Designing a minibinder for a tautomerase-like protein

The target is a 4-oxalocrotonate tautomerase-like domain-containing protein from Eubacteriaceae, possibly just one domain of it.

Target sequence: MPYVAIKTDNLMENINVKEINEKISTKMSLPRDKVKISWEIFHEDHFYNHPPEGIISKAKKPHRPVIQITLSKRNPREFMEELVYAVTDEVSEVLGIDRDAFLVLIYYLEEGNIFLNGKFV

Its site includes the stretch from K27 to K34, a loop and helix from R74 to E82, the N-terminus, and residues from I114 to V121.

Starting binder, 71 residues: PSLKQQMKRAVARLYAEYKAAGGKDPEGGKRYIRRVAERLARESNATPAQKKRAWDAFDLNMKYHFDPDHV

In silico complex, binder last:
């Protein structure tokens, strides 16, 4: 159960979260129902993360996305690192922003702190 | 592709085949997938460290596919 929250002020029409999940799951060789994704769009006045260099046009450039990944601490660090690369690759493709611009926050949950299928795991 | 990637992809592909065949014998399915991974490891030029990483990824992905409660 990794949970991926993608936070951005970039107004993209026709975001297909199911397709994003399928691509990330394929990159990770995981079942598609094991990675959860929310695509969270904020009004530009309600979101701040270090903007890209220069505002050149009348429209403000979107701020750098913030990505929060929550997963059980039982997952080894190498799995988390691979997940970060899979997520940032796909988000970079969708938004047209270099992955080096992303802020990625990792939240580990202790064993017993996930309620799934009627059980604490 | 690295041995790790080969093993991860084999788990995903062979699990899908196992489910398509009915998914009635999970222990048999796991044994078969492991035999395929063992062949991949034998035929590889991977170092011992690379093999360890590949087997760790194999075991994790087996849990993700076969255990509905794995997180």
């Amino acid at each position: 159960m990794p949970y991926v929250a993608i936070k951005t002020d970039n107004l993209m029409e026709n975001i297909n979260v199911k397709e994003i999940n399928e691509k990330i799951s394929t990159k990770m060789s995981l079942p598609r129902d094991k990675v959860k994704i929310s695509w969270e769009i904020f009004h530009e006045d309600h979101f701040y993360n270090h903007p890209p260099e220069g505002i050149i046009s009348k429209a403000k450039k979107p701020h750098r996305p913030v990505i929060q990944i929550t997963l059980s601490k039982r997952n080894p660090r190498e799995f988390m690192e691979e997940l970060v690369y899979a997520v940032t690759d796909e988000v970079s493709e969708v938004l047209g922003i270099d992955r080096d611009a992303f802020l990625v926050l990792i939240y580990y949950l202790e064993e017993g702190n996930i309620f799934l299928n009627g059980k604490f795991v | 592709p690295s041995l790790k990637q080969q093993m991860k992809r084999a788990v995903a592909r062979l699990y899908a085949e196992y489910k398509a065949a009915g998914g009635k014998d999970p222990e048999g399915g796991k044994r078969y997938i492991r035999r395929v991974a063992e062949r991949l490891a034998r035929e590889s030029n991977a170092t011992p460290a690379q093999k360890k990483r590949a087997w760790d990824a194999f075991d994790l992905n087996m849990k993700y596919h076969f255990d509905p409660d794995h997180v």

All structures and outcomes here are computed, and none of these binders has been made or measured. Each candidate mutates the reference, the best binder so far, and its mutations carry forward only if it becomes the new reference.

1. Problem: What happens with L to F at position 60 and Y to F at position 64? Solution: Predicted binding is much weaker. In the reference, both helix 3 residues rest against target F79, and binder Y64 hydrogen-bonds to target N75. The candidate cannot be placed reliably, so blaming the missing hydroxyl or the added bulk is conjecture.

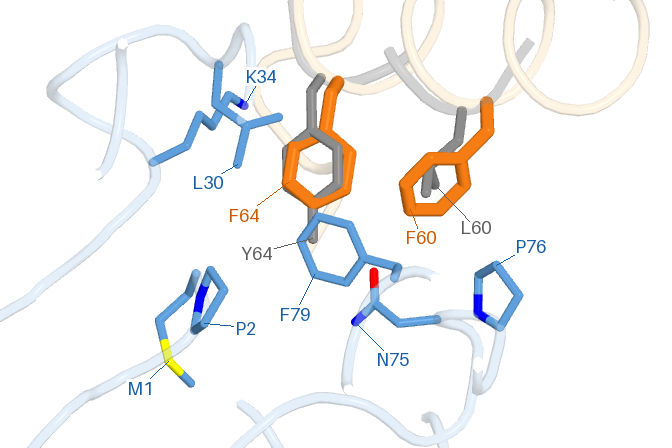
L to F at position 60 and Y to F at position 64, with old side chains gray, new ones orange, and target residues including N75 and F79 blue. Dashes in these pictures mark polar contacts in a single prediction; the discussion ignores those that don't recur across predictions.

2. Problem: How does A to T at position 12 fare? Solution: It is expected to hurt. This helix 1 alanine sits against target S29, whereas threonine hydrogen-bonds to that residue's backbone. Binder N61 also loses its hydrogen bond to the target's M28 backbone. The branched side chain may fit less comfortably here.

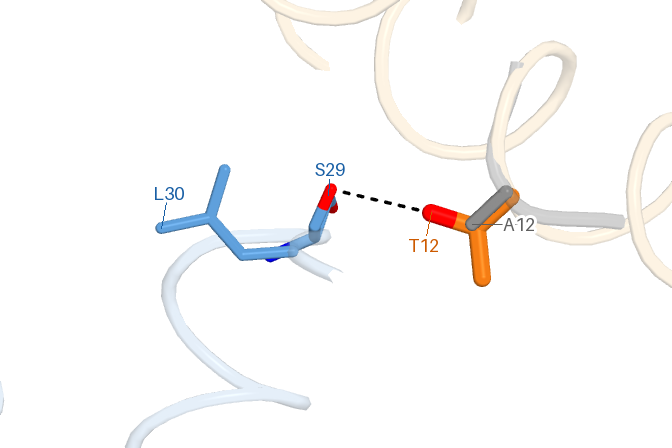
A to T at position 12, beside target S29 and L30.

3. Problem: What does H to F at position 70 do? Solution: Predicted binding is about the same. This loop residue keeps its backbone hydrogen bond to target K34, which needs no particular side chain. New packing against target R74 brings no net benefit, and binder N61 again loses its bond to target M28.

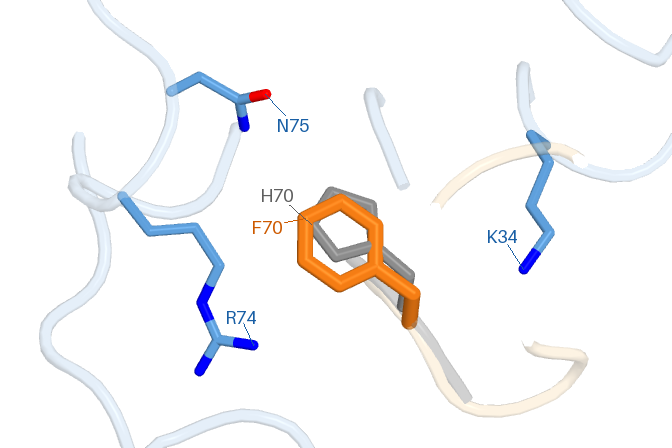
H to F at position 70, with target K34, R74 and N75.

4. Problem: What follows from R to K at position 53? Solution: Little change in binding is expected. Either positive side chain only grazes target E78 from helix 3. The bond from binder N61 to target M28 disappears here too, suggesting that its loss alone costs little.

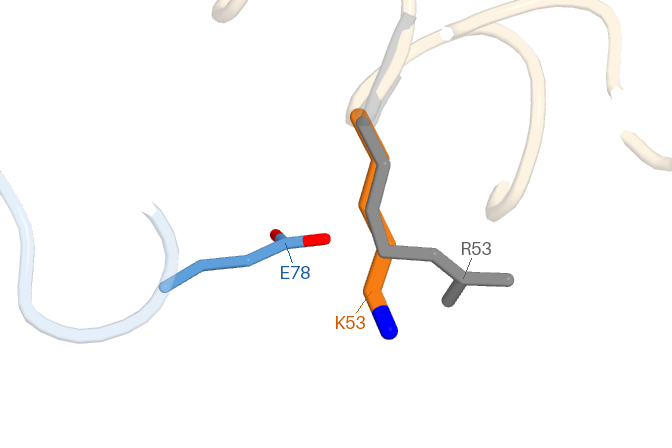
R to K at position 53, near target E78.

5. Problem: What about K to N at position 4 with D to S at position 69? Solution: The pair is predicted to weaken binding. Binder K4, in helix 1, gives up salt bridges to target E78 and E82, while loop residue D69 gives up its links to target N117 and K119. A new hydrogen bond from binder Q5 to target E82 apparently cannot replace the lost charge pairing.

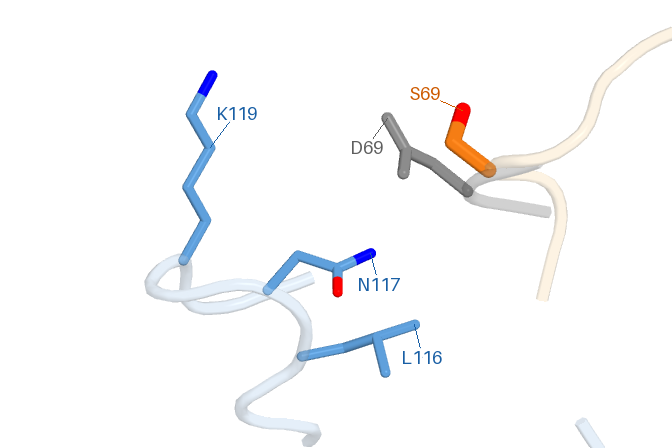
D to S at position 69, with target L116, N117 and K119.

6. Problem: How do N to R at position 61 and Y to K at position 64 perform? Solution: This candidate is expected to be a far weaker binder. No dependable bound arrangement emerges. In the reference, N61 bonds to the target backbone at M28 and S29, and Y64 lies against target L30, K34 and F79. Swapping that ring for a positive charge near K34 may be unfavorable, but neither mutation is isolated.

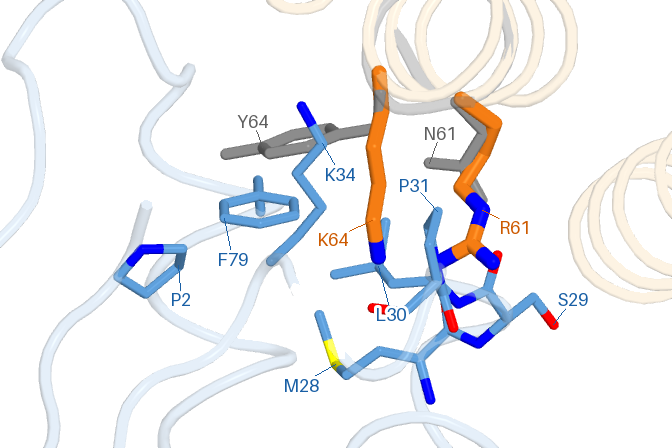
N to R at position 61 and Y to K at position 64, overlaid on the reference pose near target M28, K34 and F79.

7. Problem: What comes of H to L at position 65 and D to Q at position 69? Solution: They are expected to hurt greatly. Binder H65, in helix 3, touches target L30 and P31, but leucine keeps only P31. Neutral glutamine cannot preserve the salt bridge to target K119, and binder D67 and P68 lose backbone bonds to target K34. Contacts gained by binder N61 and Y64 seem not to compensate.

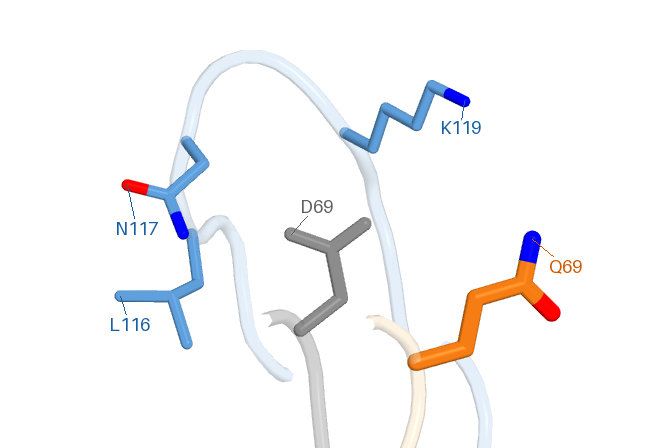
D to Q at position 69, near target L116, N117 and K119.

8. Problem: And H to Q at position 65 with P to Y at position 68? Solution: Predicted binding is far weaker. Glutamine retains contact with target P31 but not L30. In the binder's loop, tyrosine leans on target N117 where proline made a backbone hydrogen bond. Either loss could matter.

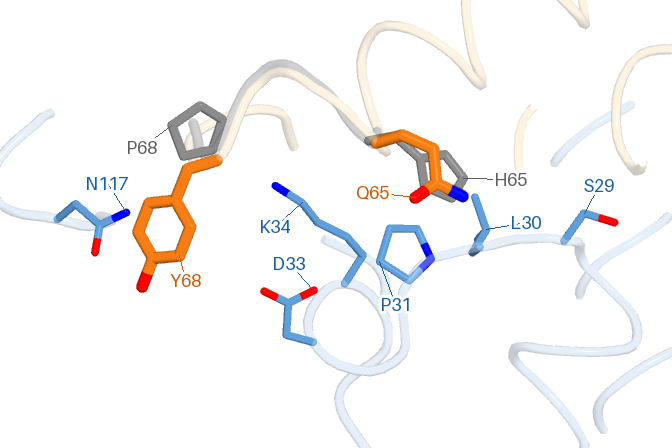
H to Q at position 65 and P to Y at position 68, with target L30, P31, K34 and N117.

9. Problem: What is the effect of H to Y at position 65 and V to L at position 71? Solution: Predicted binding is essentially unchanged. Tyrosine keeps target L30 and P31, adding packing and a hydrogen bond to the backbone at S29. The terminal leucine keeps target M1 and gains L116 but leaves R74, N75, I114 and V121. The binder's loop also sheds hydrogen bonds, so gains and losses may cancel.

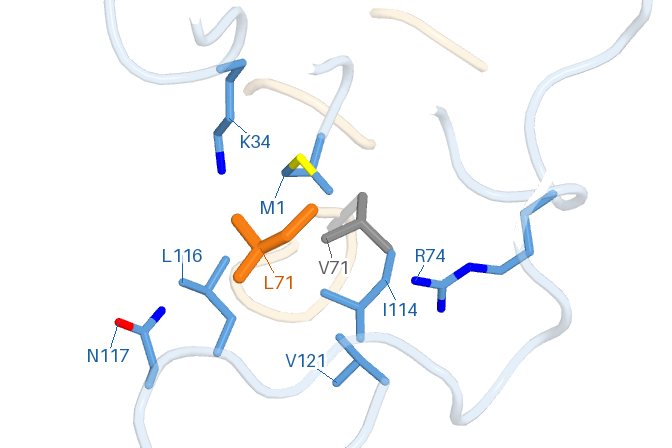
V to L at position 71, among target M1, I114, L116 and V121.

10. Problem: How does G to D at position 23 combine with Y to I at position 64? Solution: The combination is predicted to weaken binding sharply. Binder position 23, in a loop, makes no lasting target contact either way. Isoleucine still meets target L30 and K34 but loses F79 and the hydrogen bond to N75. Its shorter reach is the likelier cause, though replacing glycine could strain the binder.

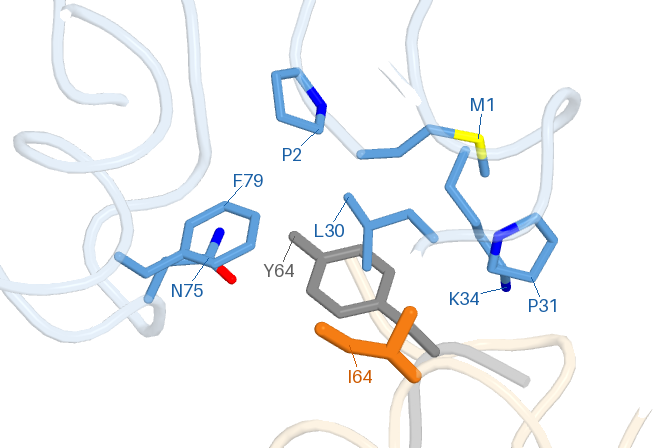
Y to I at position 64, with target L30, K34, N75 and F79.

11. Problem: What does H to Y at position 65 do alone? Solution: Predicted binding is stronger, and this becomes the reference. The larger ring covers target S29 as well as L30 and P31, and tyrosine hydrogen-bonds to the S29 backbone. That apparently outweighs the hydrogen bonds lost from binder D67 and P68 to target K34, and from binder D69 to target N117. By comparison, leucine 71 seems to offset this gain in candidate 9.

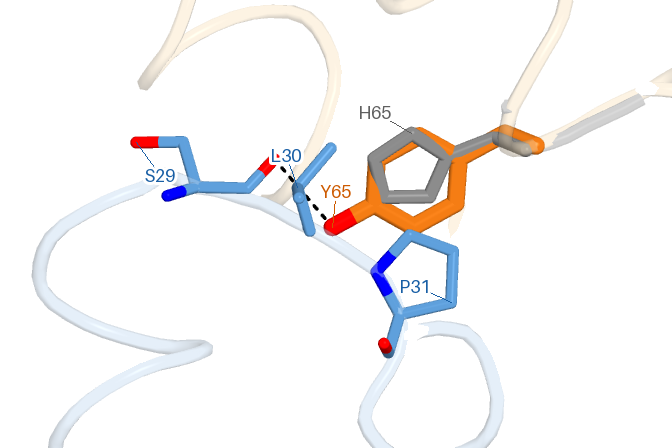
H to Y at position 65, beside target S29, L30 and P31.

12. Problem: What happens with L to M at position 60 and D to Q at position 69? Solution: A much weaker binder is expected. Leucine spans target P76 and F79, whereas methionine holds only P76. Glutamine merely brushes target K119, losing the salt bridge. Both hydrophobic fit and charge pairing may contribute.

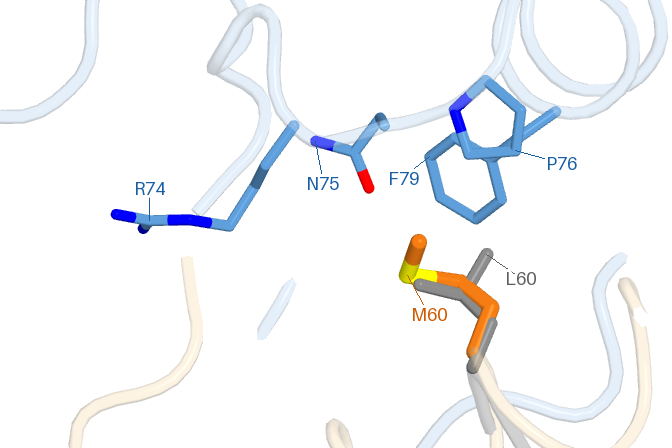
L to M at position 60, near target P76 and F79.

13. Problem: How does K to R at position 8 fare? Solution: It is predicted to weaken binding. This helix 1 residue keeps its salt bridge to target E82, but shifts its packing from S29 to M28 and bonds to the M28 backbone. These contacts do not readily explain the decline.

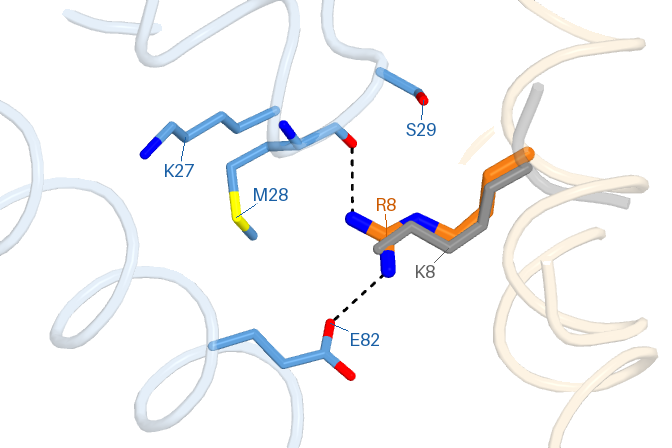
K to R at position 8, with target K27, M28, S29 and E82.

14. Problem: What about K to A at position 8 with Y to D at position 64? Solution: They are expected to hurt severely. The candidate has no trustworthy placement, so any explanation is inference. Alanine cannot form lysine's salt bridge to target E82, and aspartate would put a short, charged group where a ring covers target L30 and F79.

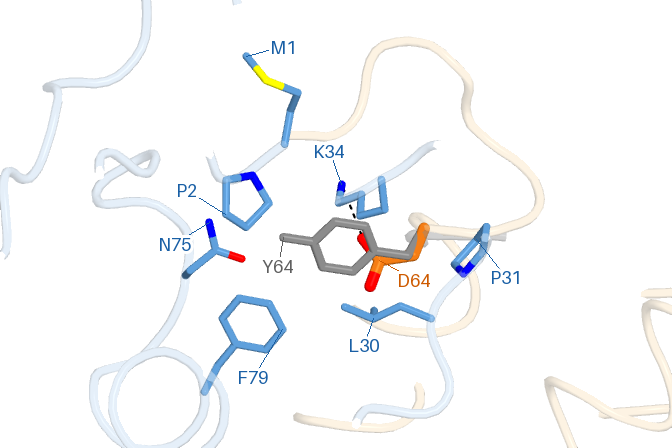
Y to D at position 64, with target L30, K34, N75 and F79.

15. Problem: What results from K to R at position 8 and N to R at position 61? Solution: The pair is predicted to strengthen binding, and both mutations join Y65 in the new reference. Binder R8 keeps target E82 and S29, adds packing with M28, and bonds to the K27 backbone. Position 61 moves its hydrogen bond from the target's S29 backbone to that of M28, and now lies against S29 and F79. Binder Y65 shifts its bond to the target's L30 backbone, while binder D67 and P68 regain theirs to target K34. Since R8 alone is unfavorable, the long R61 side chain seems important, though it may depend on R8.

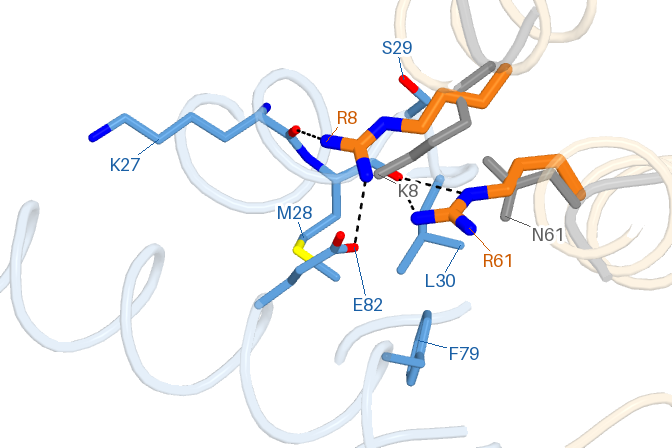
K to R at position 8 and N to R at position 61, with target K27, M28, S29, F79 and E82.

16. Problem: How do Y to Q at position 64 and Y to V at position 65 perform? Solution: Predicted binding is much weaker. Glutamine preserves the bond to target N75 and contact with F79, but leaves L30, P31 and K34. Valine touches target P31 and K34, losing S29 and L30. Helix 1 contacts also rearrange. The N75 bond appears insufficient without the broad aromatic surfaces.

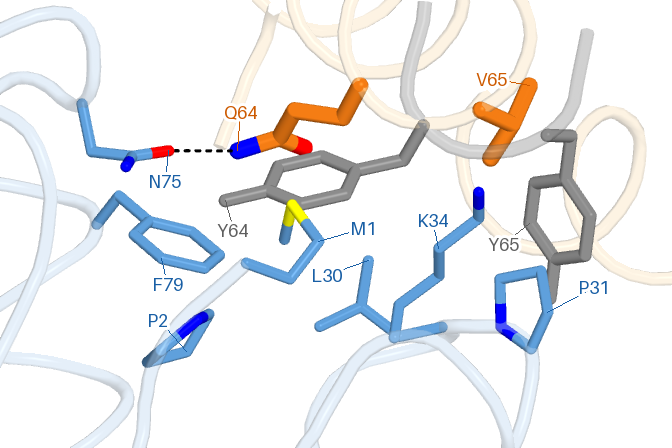
Y to Q at position 64 and Y to V at position 65, with target L30, P31, N75 and F79.

17. Problem: What follows from R to K at position 53 and V to S at position 71? Solution: Binding is expected to stay about level. Position 53 still only skims target E78. Serine keeps target M1 but drops valine's contacts with I114 and V121, suggesting that this packing is dispensable. Leucine's apparent cost in candidate 9 may instead reflect its bulk.

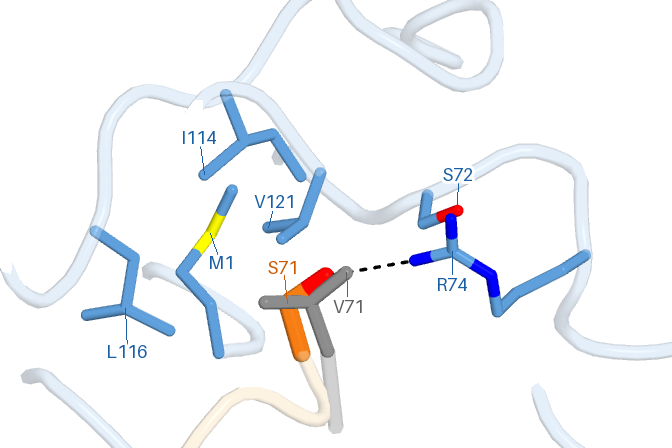
V to S at position 71, near target M1, I114 and V121.

18. Problem: What comes of R to E at position 61 and P to W at position 68? Solution: This is expected to be a far weaker binder. Glutamate forms a salt bridge with target K34 but abandons M28, S29 and F79. Tryptophan meets target R74 and loses the backbone bond to K34. Binder K4 also loses its salt bridge to target E78, and binder Y64 leaves target L30, suggesting a wider shift that either mutation could cause.

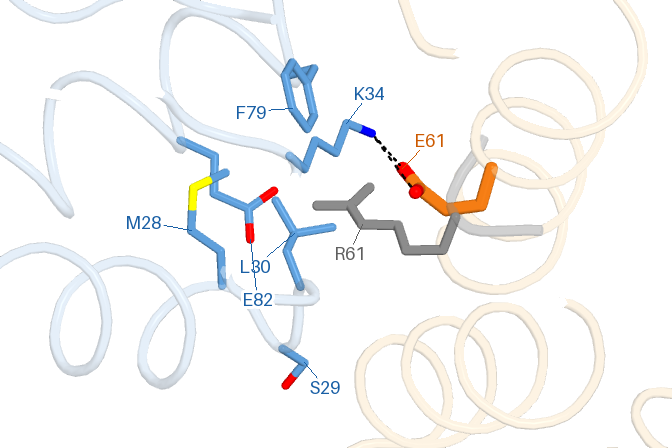
R to E at position 61, with target M28, S29, K34 and F79.

The best design overall is candidate 15, predicted to bind more strongly than the start. It carries K to R at position 8, N to R at position 61 and H to Y at position 65.

Final sequence: PSLKQQMRRAVARLYAEYKAAGGKDPEGGKRYIRRVAERLARESNATPAQKKRAWDAFDLRMKYYFDPDHV

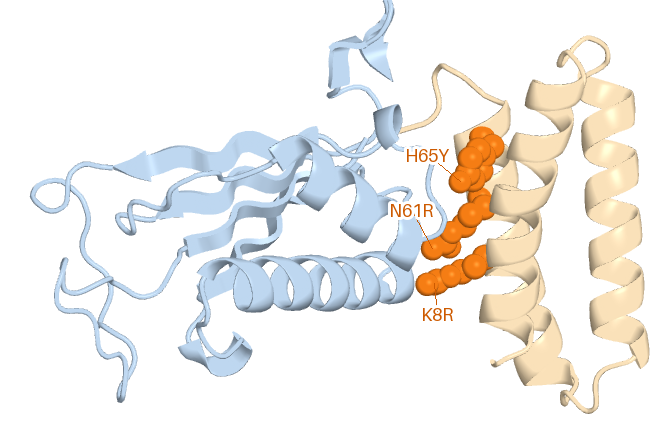
The final complex, with the target pale blue, the binder pale orange and the mutated side chains as orange spheres.

The predictions favor a binder whose helix 3 combines broad packing with hydrogen bonds: tyrosine at 64 for target L30, N75 and F79, tyrosine at 65 along target S29 to P31, and leucine at 60 against target P76 and F79. They favor arginines together at 8 and 61, reaching the target backbone at K27 and M28. They also favor matched charges, with binder K4 and R8 facing the target's E78 and E82 patch, and binder D69 facing target K119.

Binder positions 53, 70 and 71 tolerate some change. The predictions argue against threonine at 12, arginine at 8 without its partner at 61, and probably leucine at 71. Replacing L60, Y64 or P68, putting a nonaromatic residue at 65, reversing the charge at 61, or neutralizing K4 or D69 also looks unfavorable, although that evidence comes only from paired mutations.